Q: What are the two starting sequences?

A: The target is the YbaK/aminoacyl-tRNA synthetase-associated domain-containing protein from a Patescibacteria bacterium, possibly one domain of it: MSKQHRDTILHMVRERNLPHKHDVHEPVRTSQEASDLRGVSMSSGAKAIVVRGKKSKESWLVVIPADRKVDMKTIQQVVGEKLSFHPDVENEFDCEPGSVPPFGSVLGLQTYADNNLEDTLNFNIGLRTDSLQISKTDYLSLETPILGNFSINL
The binder is a 77-residue minibinder, and its starting sequence is: SSAEEENKLVKKIAEEAKKEVEEAKGDKKAIEQIIDDVIEKFKDNLKVVVRALRKLMRLLVGKFPDFMIVKAAAQRI

The predicted pose of the binder on its target:
Amino acid sequence: MSKQHRDTILHMVRERNLPHKHDVHEPVRTSQEASDLRGVSMSSGAKAIVVRGKKSKESWLVVIPADRKVDMKTIQQVVGEKLSFHPDVENEFDCEPGSVPPFGSVLGLQTYADNNLEDTLNFNIGLRTDSLQISKTDYLSLETPILGNFSINL
Amino acid sequence: SSAEEENKLVKKIAEEAKKEVEEAKGDKKAIEQIIDDVIEKFKDNLKVVVRALRKLMRLLVGKFPDFMIVKAAAQRI
């Protein structure tokens, strides 16, 4: 059950007394559903995508604005091998559909975060019913991802 | 393959460290020492160390204070 991811992320934020907004709401699965429900733009959504090395079978987390798509070419260059989207993220990482949080440290993955992320981020935290809003600055201090240009326009 | 051997080593290190961390029962100094021992033992292969500590953190999700202590110690790398 994905409650442990939510609880761990909330613990990290609360322990540091970081400004945040935790919303409990009806289940959402897509970035568009989440944006509509929260009354925020798609661009403020942080979309977390798991990619997998075709050779190594190792995985990485890529975090980009919800209104963009992964630049697979750039991510493959940085990681150093051909990648595919992970075929079974929900079962392997114990996340509800569309709820992968942008915290690779919670998933056991290195995180690559896009430079185009906005100053305020909105994302699900392991459950379709739970959303978190935090500043980009605070997100970066918690997760310490590798930064780069990892997205392209839709 | 050597990638499969590395993956097995990473898993073994993380699982052994998890057991030691749980036996430490939240003792911050003991957990920090466990992490330092892993780093020292495998210092010639930083990739393996980093991967093993990430896997260890995943295994400790929801287990406070262990997760927070390990995460803070791992960030020193």

Q: Where does the binder sit, and where do the verdicts come from?

A: Both the structures and the outcomes are computed: a prediction model's view of the interface, not a laboratory assay, decides how each mutant is judged. In the starting model, binder helices 3 and 4 do most of the work. F64, F67, M68 and K71 lie along the target's first helix, around T8, H11 and M12. R51 pairs with target E58, R54 reaches the 108–110 loop, and R58 sits by E92, F93 and L107. The loop between the helices adds V61, against target Q4, H5 and V106, and G62, whose backbone hydrogen-bonds to T8.

Q: Take K47R first. What does K47 do in helix 3, and what does arginine change?

A: K47 has no steady target contact. The substitution is predicted to be advantageous, so R47 is carried forward. R47 forms a salt bridge with target E58, joining R51 there. A likely reason is this added pairing of opposite charges.

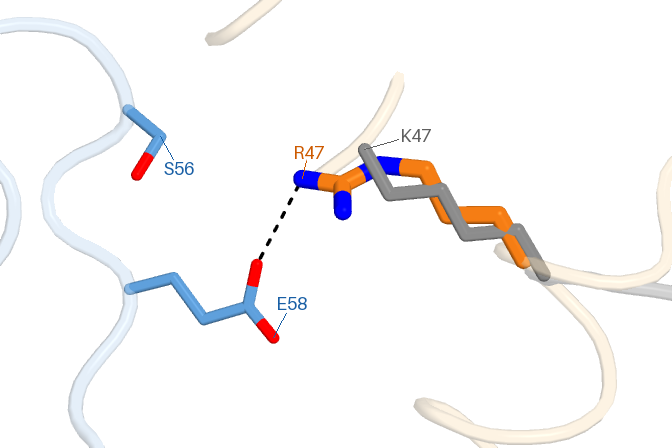
K47R beside target residues S56 and E58, with the old side chain gray, the new one orange and the target blue. In every panel, a dashed line is a polar contact in that particular model; the text counts only contacts that most of the models share.

Q: Next, A3P, I39A and P65E together. Where are these residues?

A: A3 is in helix 1 and packs against target S56. I39, in helix 2, and P65, in helix 4, have no steady target contact. The triple mutant comes out ahead in the prediction, and all three substitutions are kept. P3 still rests on S56, while A39 and E65 make no steady contact of their own. The contacts don't explain the gain, and nothing shows which substitution earns it.

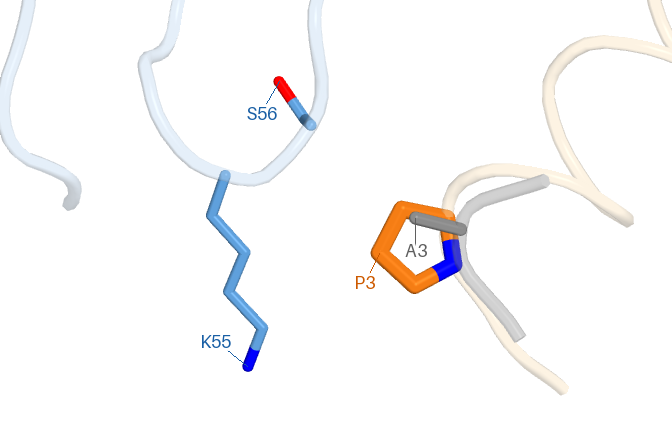
A3P in helix 1, with target residues K55 and S56.

Q: What about F64M plus K71R, both in helix 4?

A: F64 packs against target D7, T8 and H11; K71 packs on M12 and hydrogen-bonds to the backbone of L142. Predicted affinity falls, so the best design so far stands. M64 keeps T8 and H11 but loses D7. R71 keeps the L142 hydrogen bond and adds packing there, yet its positive charge now lies near target R16. That repulsion may contribute, though the two substitutions are not separated. The R47–E58 salt bridge also disappears.

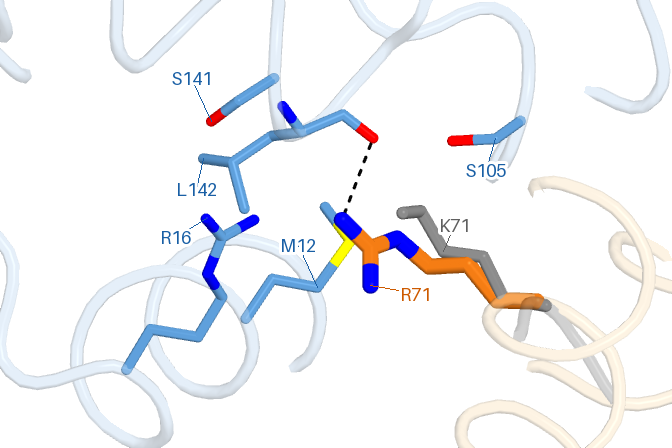
K71R, with target residues M12, R16, S105, S141 and L142.

Q: And E6T, F64P and A72P in one mutant?

A: Binder E6, in helix 1, sits uncomfortably close to target E58, two negative charges together. F64 covers D7, T8 and H11, and A72, further along helix 4, touches nothing steadily. The mutant comes out behind in the prediction and is dropped. T6 removes the clash of charges but makes no steady contact, and P64 keeps only H11. P3 and N7 lose their contacts with S56. One possible cause is A72P, since proline fits poorly inside a helix, but no mutant tests it alone.

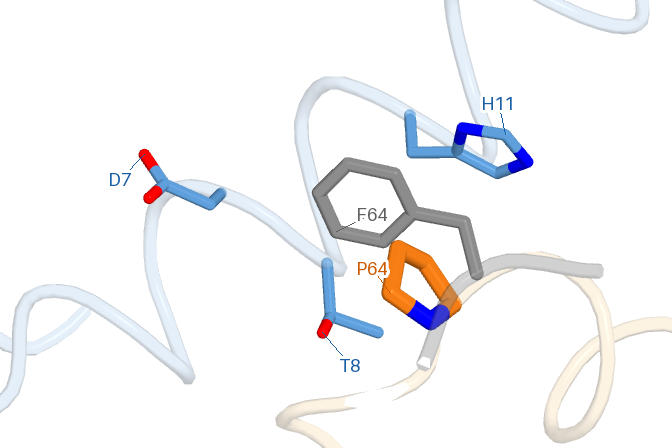
F64P at the start of helix 4, with target residues D7, T8 and H11.

Q: Now M57R plus R58L, neighbours in helix 3. What do the old residues hold?

A: M57 packs on target S105. R58 packs on F93, L107 and G108, hydrogen-bonds to the backbone of E92 and forms a salt bridge with D94. The pair is predicted to be severely damaging, and neither substitution is kept. The model finds no reliable placement for the mutant, so its new contacts can't be read. Leucine cannot pair with the acidic D94, which may be part of the problem.

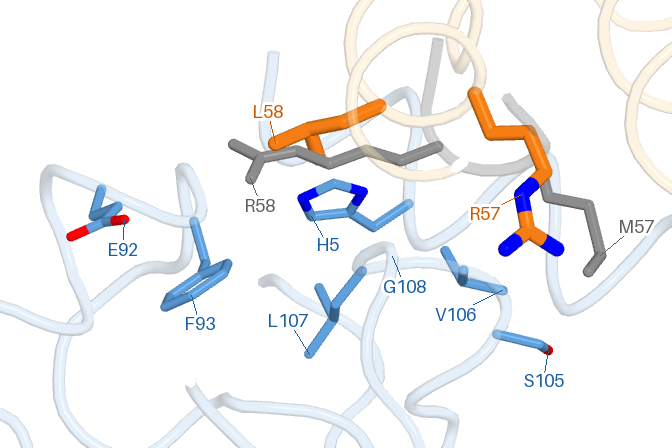
M57R and R58L, with target residues H5, E92, F93, S105, V106, L107 and G108.

Q: What do R51L, F64I and K71M do together?

A: R51 packs on target E58 and forms a salt bridge with it; F64 covers D7, T8 and H11; K71 holds M12 and the backbone of L142. Predicted affinity falls steeply, and the best design so far is unchanged. Again there is no trustworthy pose to interpret. Two positive charges are lost, including R51's partner role for E58, a plausible but unisolated cause.

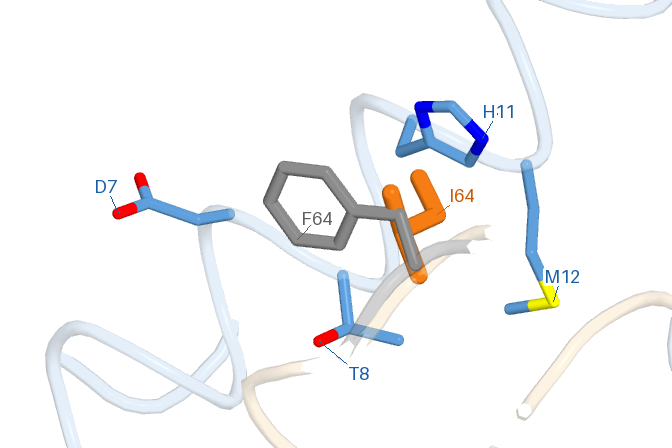
F64I laid onto the earlier design's pose, with target residues D7, T8, H11 and M12.

Q: Consider N7L, R51Y and K71L. What is at stake in helix 1?

A: N7 hydrogen-bonds to the backbone of target S56, while R51 and K71 hold E58 and the M12–L142 area. This mutant falls far behind in the prediction and is set aside. The whole pose shifts. L7 packs on E58, Y51 hydrogen-bonds to target W60 and packs on Q110, and L71 keeps M12 but not its hydrogen bond. Both R47 and R51 stop pairing with E58, although binder K55 now does. The lost polar and charged contacts probably matter, but the blame can't be divided.

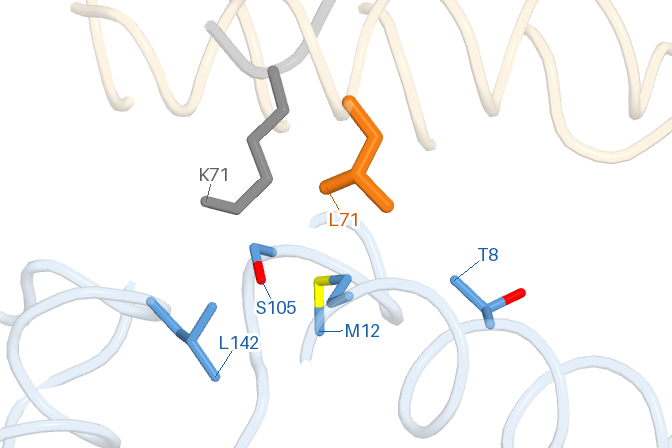
K71L, with target residues T8, M12, S105 and L142.

Q: Then N7R alone?

A: N7 starts from the same hydrogen bond to the backbone of S56. The single substitution is predicted to be strongly damaging, so N7 stays. R7 actually keeps that hydrogen bond. Elsewhere, R54 loses its packing on S105, its hydrogen bond to the backbone of L109 and its salt bridge with E143. An added positive charge near target lysines K55 and K57 is a possible reason.

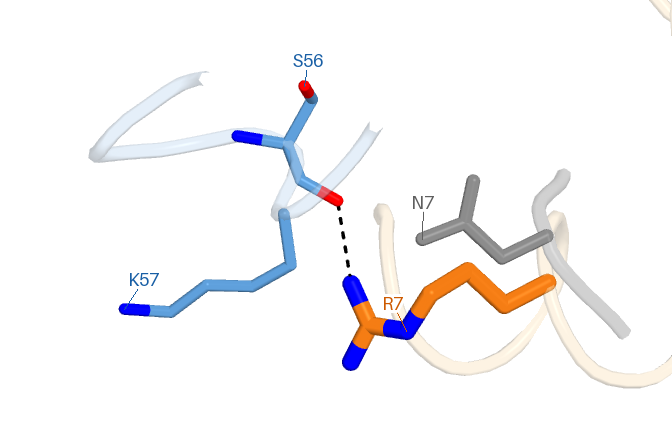
N7R, with target residues S56 and K57.

Q: What happens with F64Q and M68S, both in helix 4?

A: F64 packs on D7, T8 and H11, and M68 on H11, M12 and E15. Together the substitutions send predicted affinity down sharply, and neither is carried forward. The mutant's binding pose is too uncertain to list contacts. Both changes replace a hydrophobic side chain with a polar one, which likely weakens packing against the target's first helix.

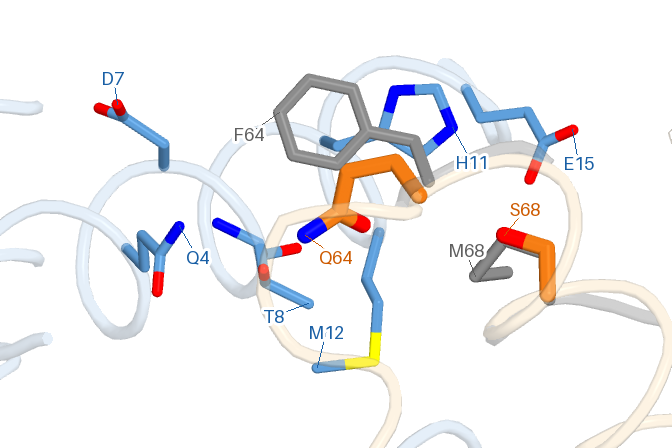
F64Q and M68S laid onto the earlier design's pose, with target residues Q4, D7, T8, H11, M12 and E15.

Q: And R54D, G62D and M68E?

A: R54 packs on S105, G108 and L109, hydrogen-bonds to the backbone of L109 and pairs with E143. G62 offers a backbone hydrogen bond to T8, and M68 packs on H11, M12 and E15. The triple mutant is predicted to be heavily damaging; the best design so far remains in place. No dependable pose emerges. Three new negative charges, two of them at positions close to target E143 and E15, may well repel the target, but the substitutions aren't tested singly.

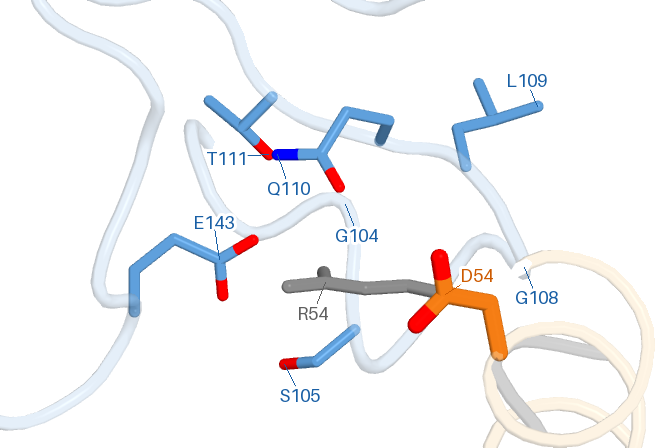
R54D laid onto the earlier design's pose, with target residues G104, S105, G108, L109, Q110, T111 and E143.

Q: How about R58A, F67W and K71M?

A: R58 holds E92, F93, D94, L107 and G108. F67 packs on T8, M12, S105 and V106, and K71 on M12, with its hydrogen bond to L142's backbone. The mutant lands far behind in the prediction and is not adopted. W67 keeps every one of F67's contacts. A58 touches only L107, and M71 keeps M12 alone. The loss of R58's charge and reach is a likely contributor, though not a proven one.

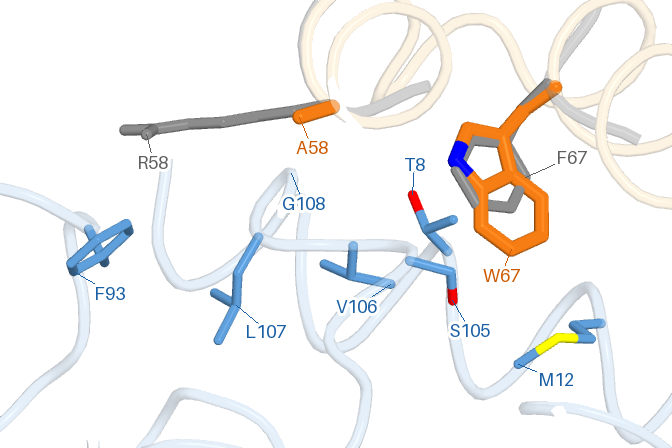
R58A and F67W, with target residues T8, M12, F93, S105, V106, L107 and G108.

Q: What if F67 becomes tyrosine, on its own?

A: F67 packs on T8, M12, S105 and V106. F67Y is predicted to be damaging, by a clear margin though not a drastic one, so phenylalanine stays. Y67 gains hydrogen bonds to S105, to both its side chain and its backbone, but no longer packs on V106. R54 also loses its salt bridge with E143. The extra hydroxyl probably suits this largely greasy pocket less well than a plain aromatic ring.

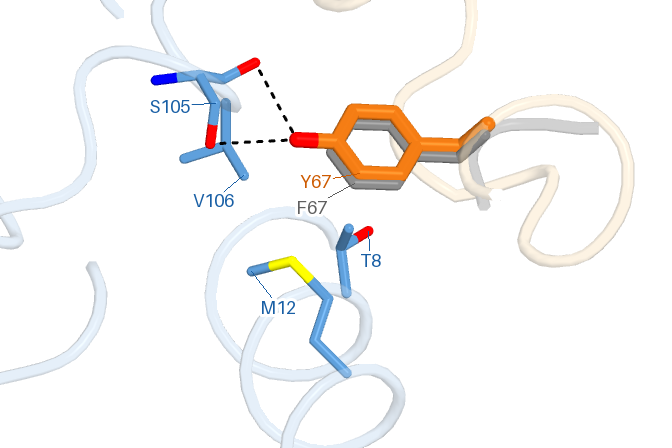
F67Y, with target residues T8, M12, S105 and V106.

Q: Q75E, near the end of helix 4: what is Q75 touching?

A: Only light contacts with S141, L142 and T144. Even so, predicted affinity drops a long way, and Q75 is retained. E75 has no clearly resolved position. Its negative charge would sit near target E143, so repulsion is a reasonable guess.

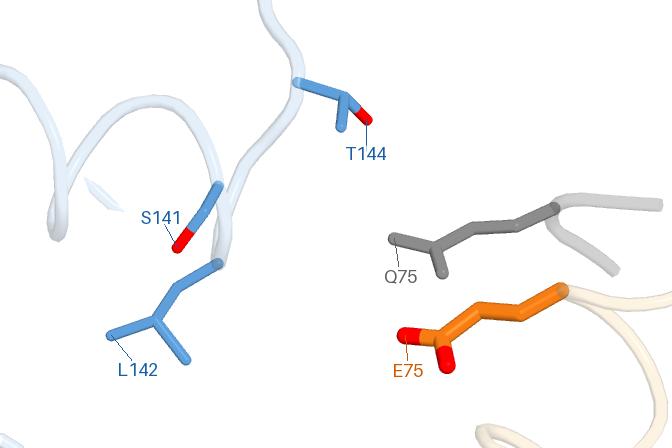
Q75E, with target residues S141, L142 and T144.

Q: And R54M with Q75M?

A: R54 packs on S105, G108 and L109, with polar ties to L109's backbone and E143; Q75 again has only its light contacts. The double mutant is predicted to be tolerated, about level with the best design so far, which is kept as it was. M54 still packs on S105, G108 and L109 and adds Q110. M75 touches what Q75 did. K71 now pairs with E143, which may offset the charge lost at position 54.

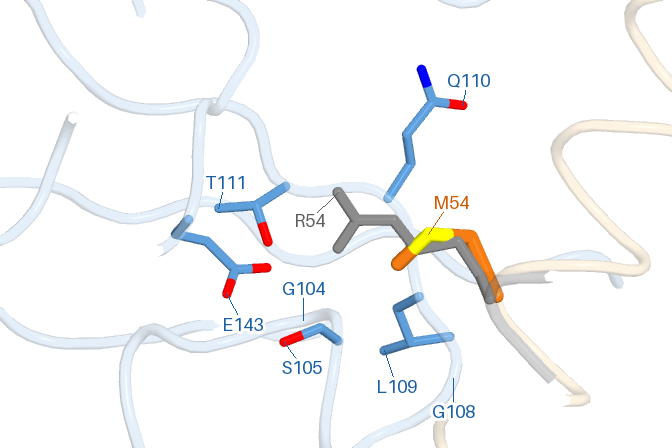
R54M, with target residues G104, S105, G108, L109, Q110, T111 and E143.

Q: Now M57G with F64P. What do they replace?

A: M57 packs on S105, and F64 on D7, T8 and H11. This mutant comes out ahead in the prediction, and both substitutions are carried forward. G57 only grazes S105, and P64 keeps just H11. V61 gains a backbone hydrogen bond to T8, and R54 one to Q110, while R54 gives up E143. With less direct packing at both sites, the contacts don't account for the gain, and the credit can't be split.

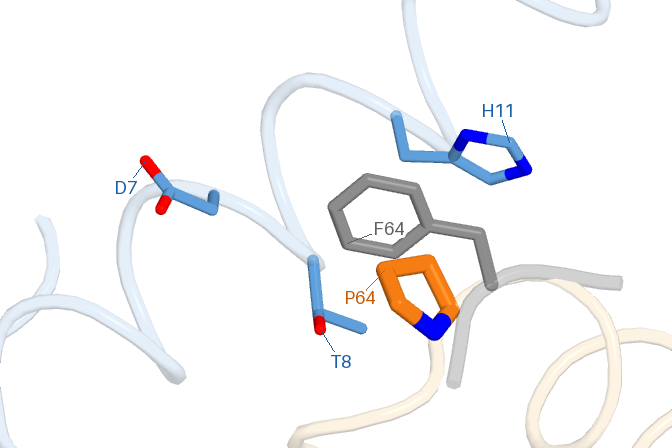
F64P, with target residues D7, T8 and H11.

Q: Starting from that proline, what does P64L do?

A: P64 packs on H11. Predicted affinity falls with leucine, so P64 stays. L64 touches both T8 and H11, yet R47 loses its salt bridge with E58 and R54 its hydrogen bond to Q110. More local packing evidently doesn't compensate; those lost polar contacts may be why.

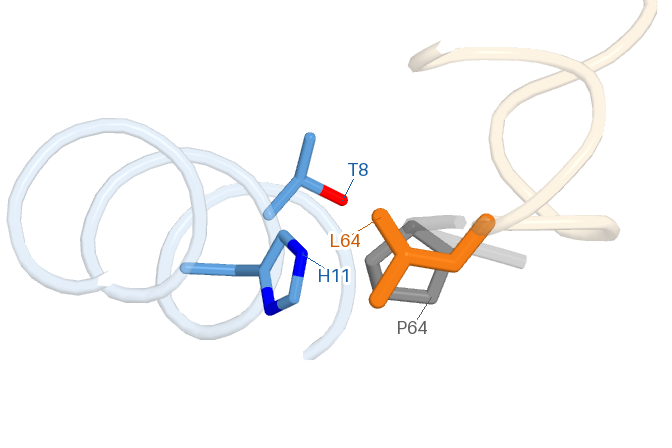
P64L, with target residues T8 and H11.

Q: Which design is the overall best?

A: It is the one with K47R, A3P, I39A, P65E, M57G and F64P, predicted to be far ahead of the start, with a confidently modelled interface: SSPEEENKLVKKIAEEAKKEVEEAKGDKKAIEQIIDDVAEKFKDNLRVVVRALRKLGRLLVGKPEDFMIVKAAAQRI

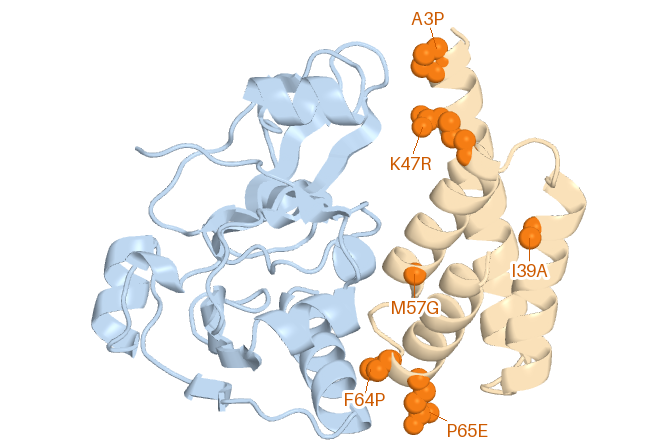
The whole final complex, target pale blue and binder pale orange, with side chains that differ from the start as orange spheres.

Q: So what does this target want from a binder?

A: The predictions favor positive charge facing E58: R47 has the clearest support, as a single substitution, and R51 shares the role. R58, by D94 and L107, looks best left long and positive, though its replacements were only tried in combinations. Position 67 wants a plain aromatic ring against T8, M12, S105 and V106; tyrosine alone is worse, and tryptophan's own effect is unresolved. M68 and K71 appear to suit the M12 surface, again on combined evidence. Position 54 is more forgiving: arginine or methionine can pack on the 108–110 loop, but an acid there is risky. At 64, proline beats leucine in the final background, even with fewer contacts. Keep N7 rather than arginine beside S56, and keep position 75 uncharged near E143. Above all, avoid new negative charge near E143 and E15, and don't count on added contacts alone to improve a design.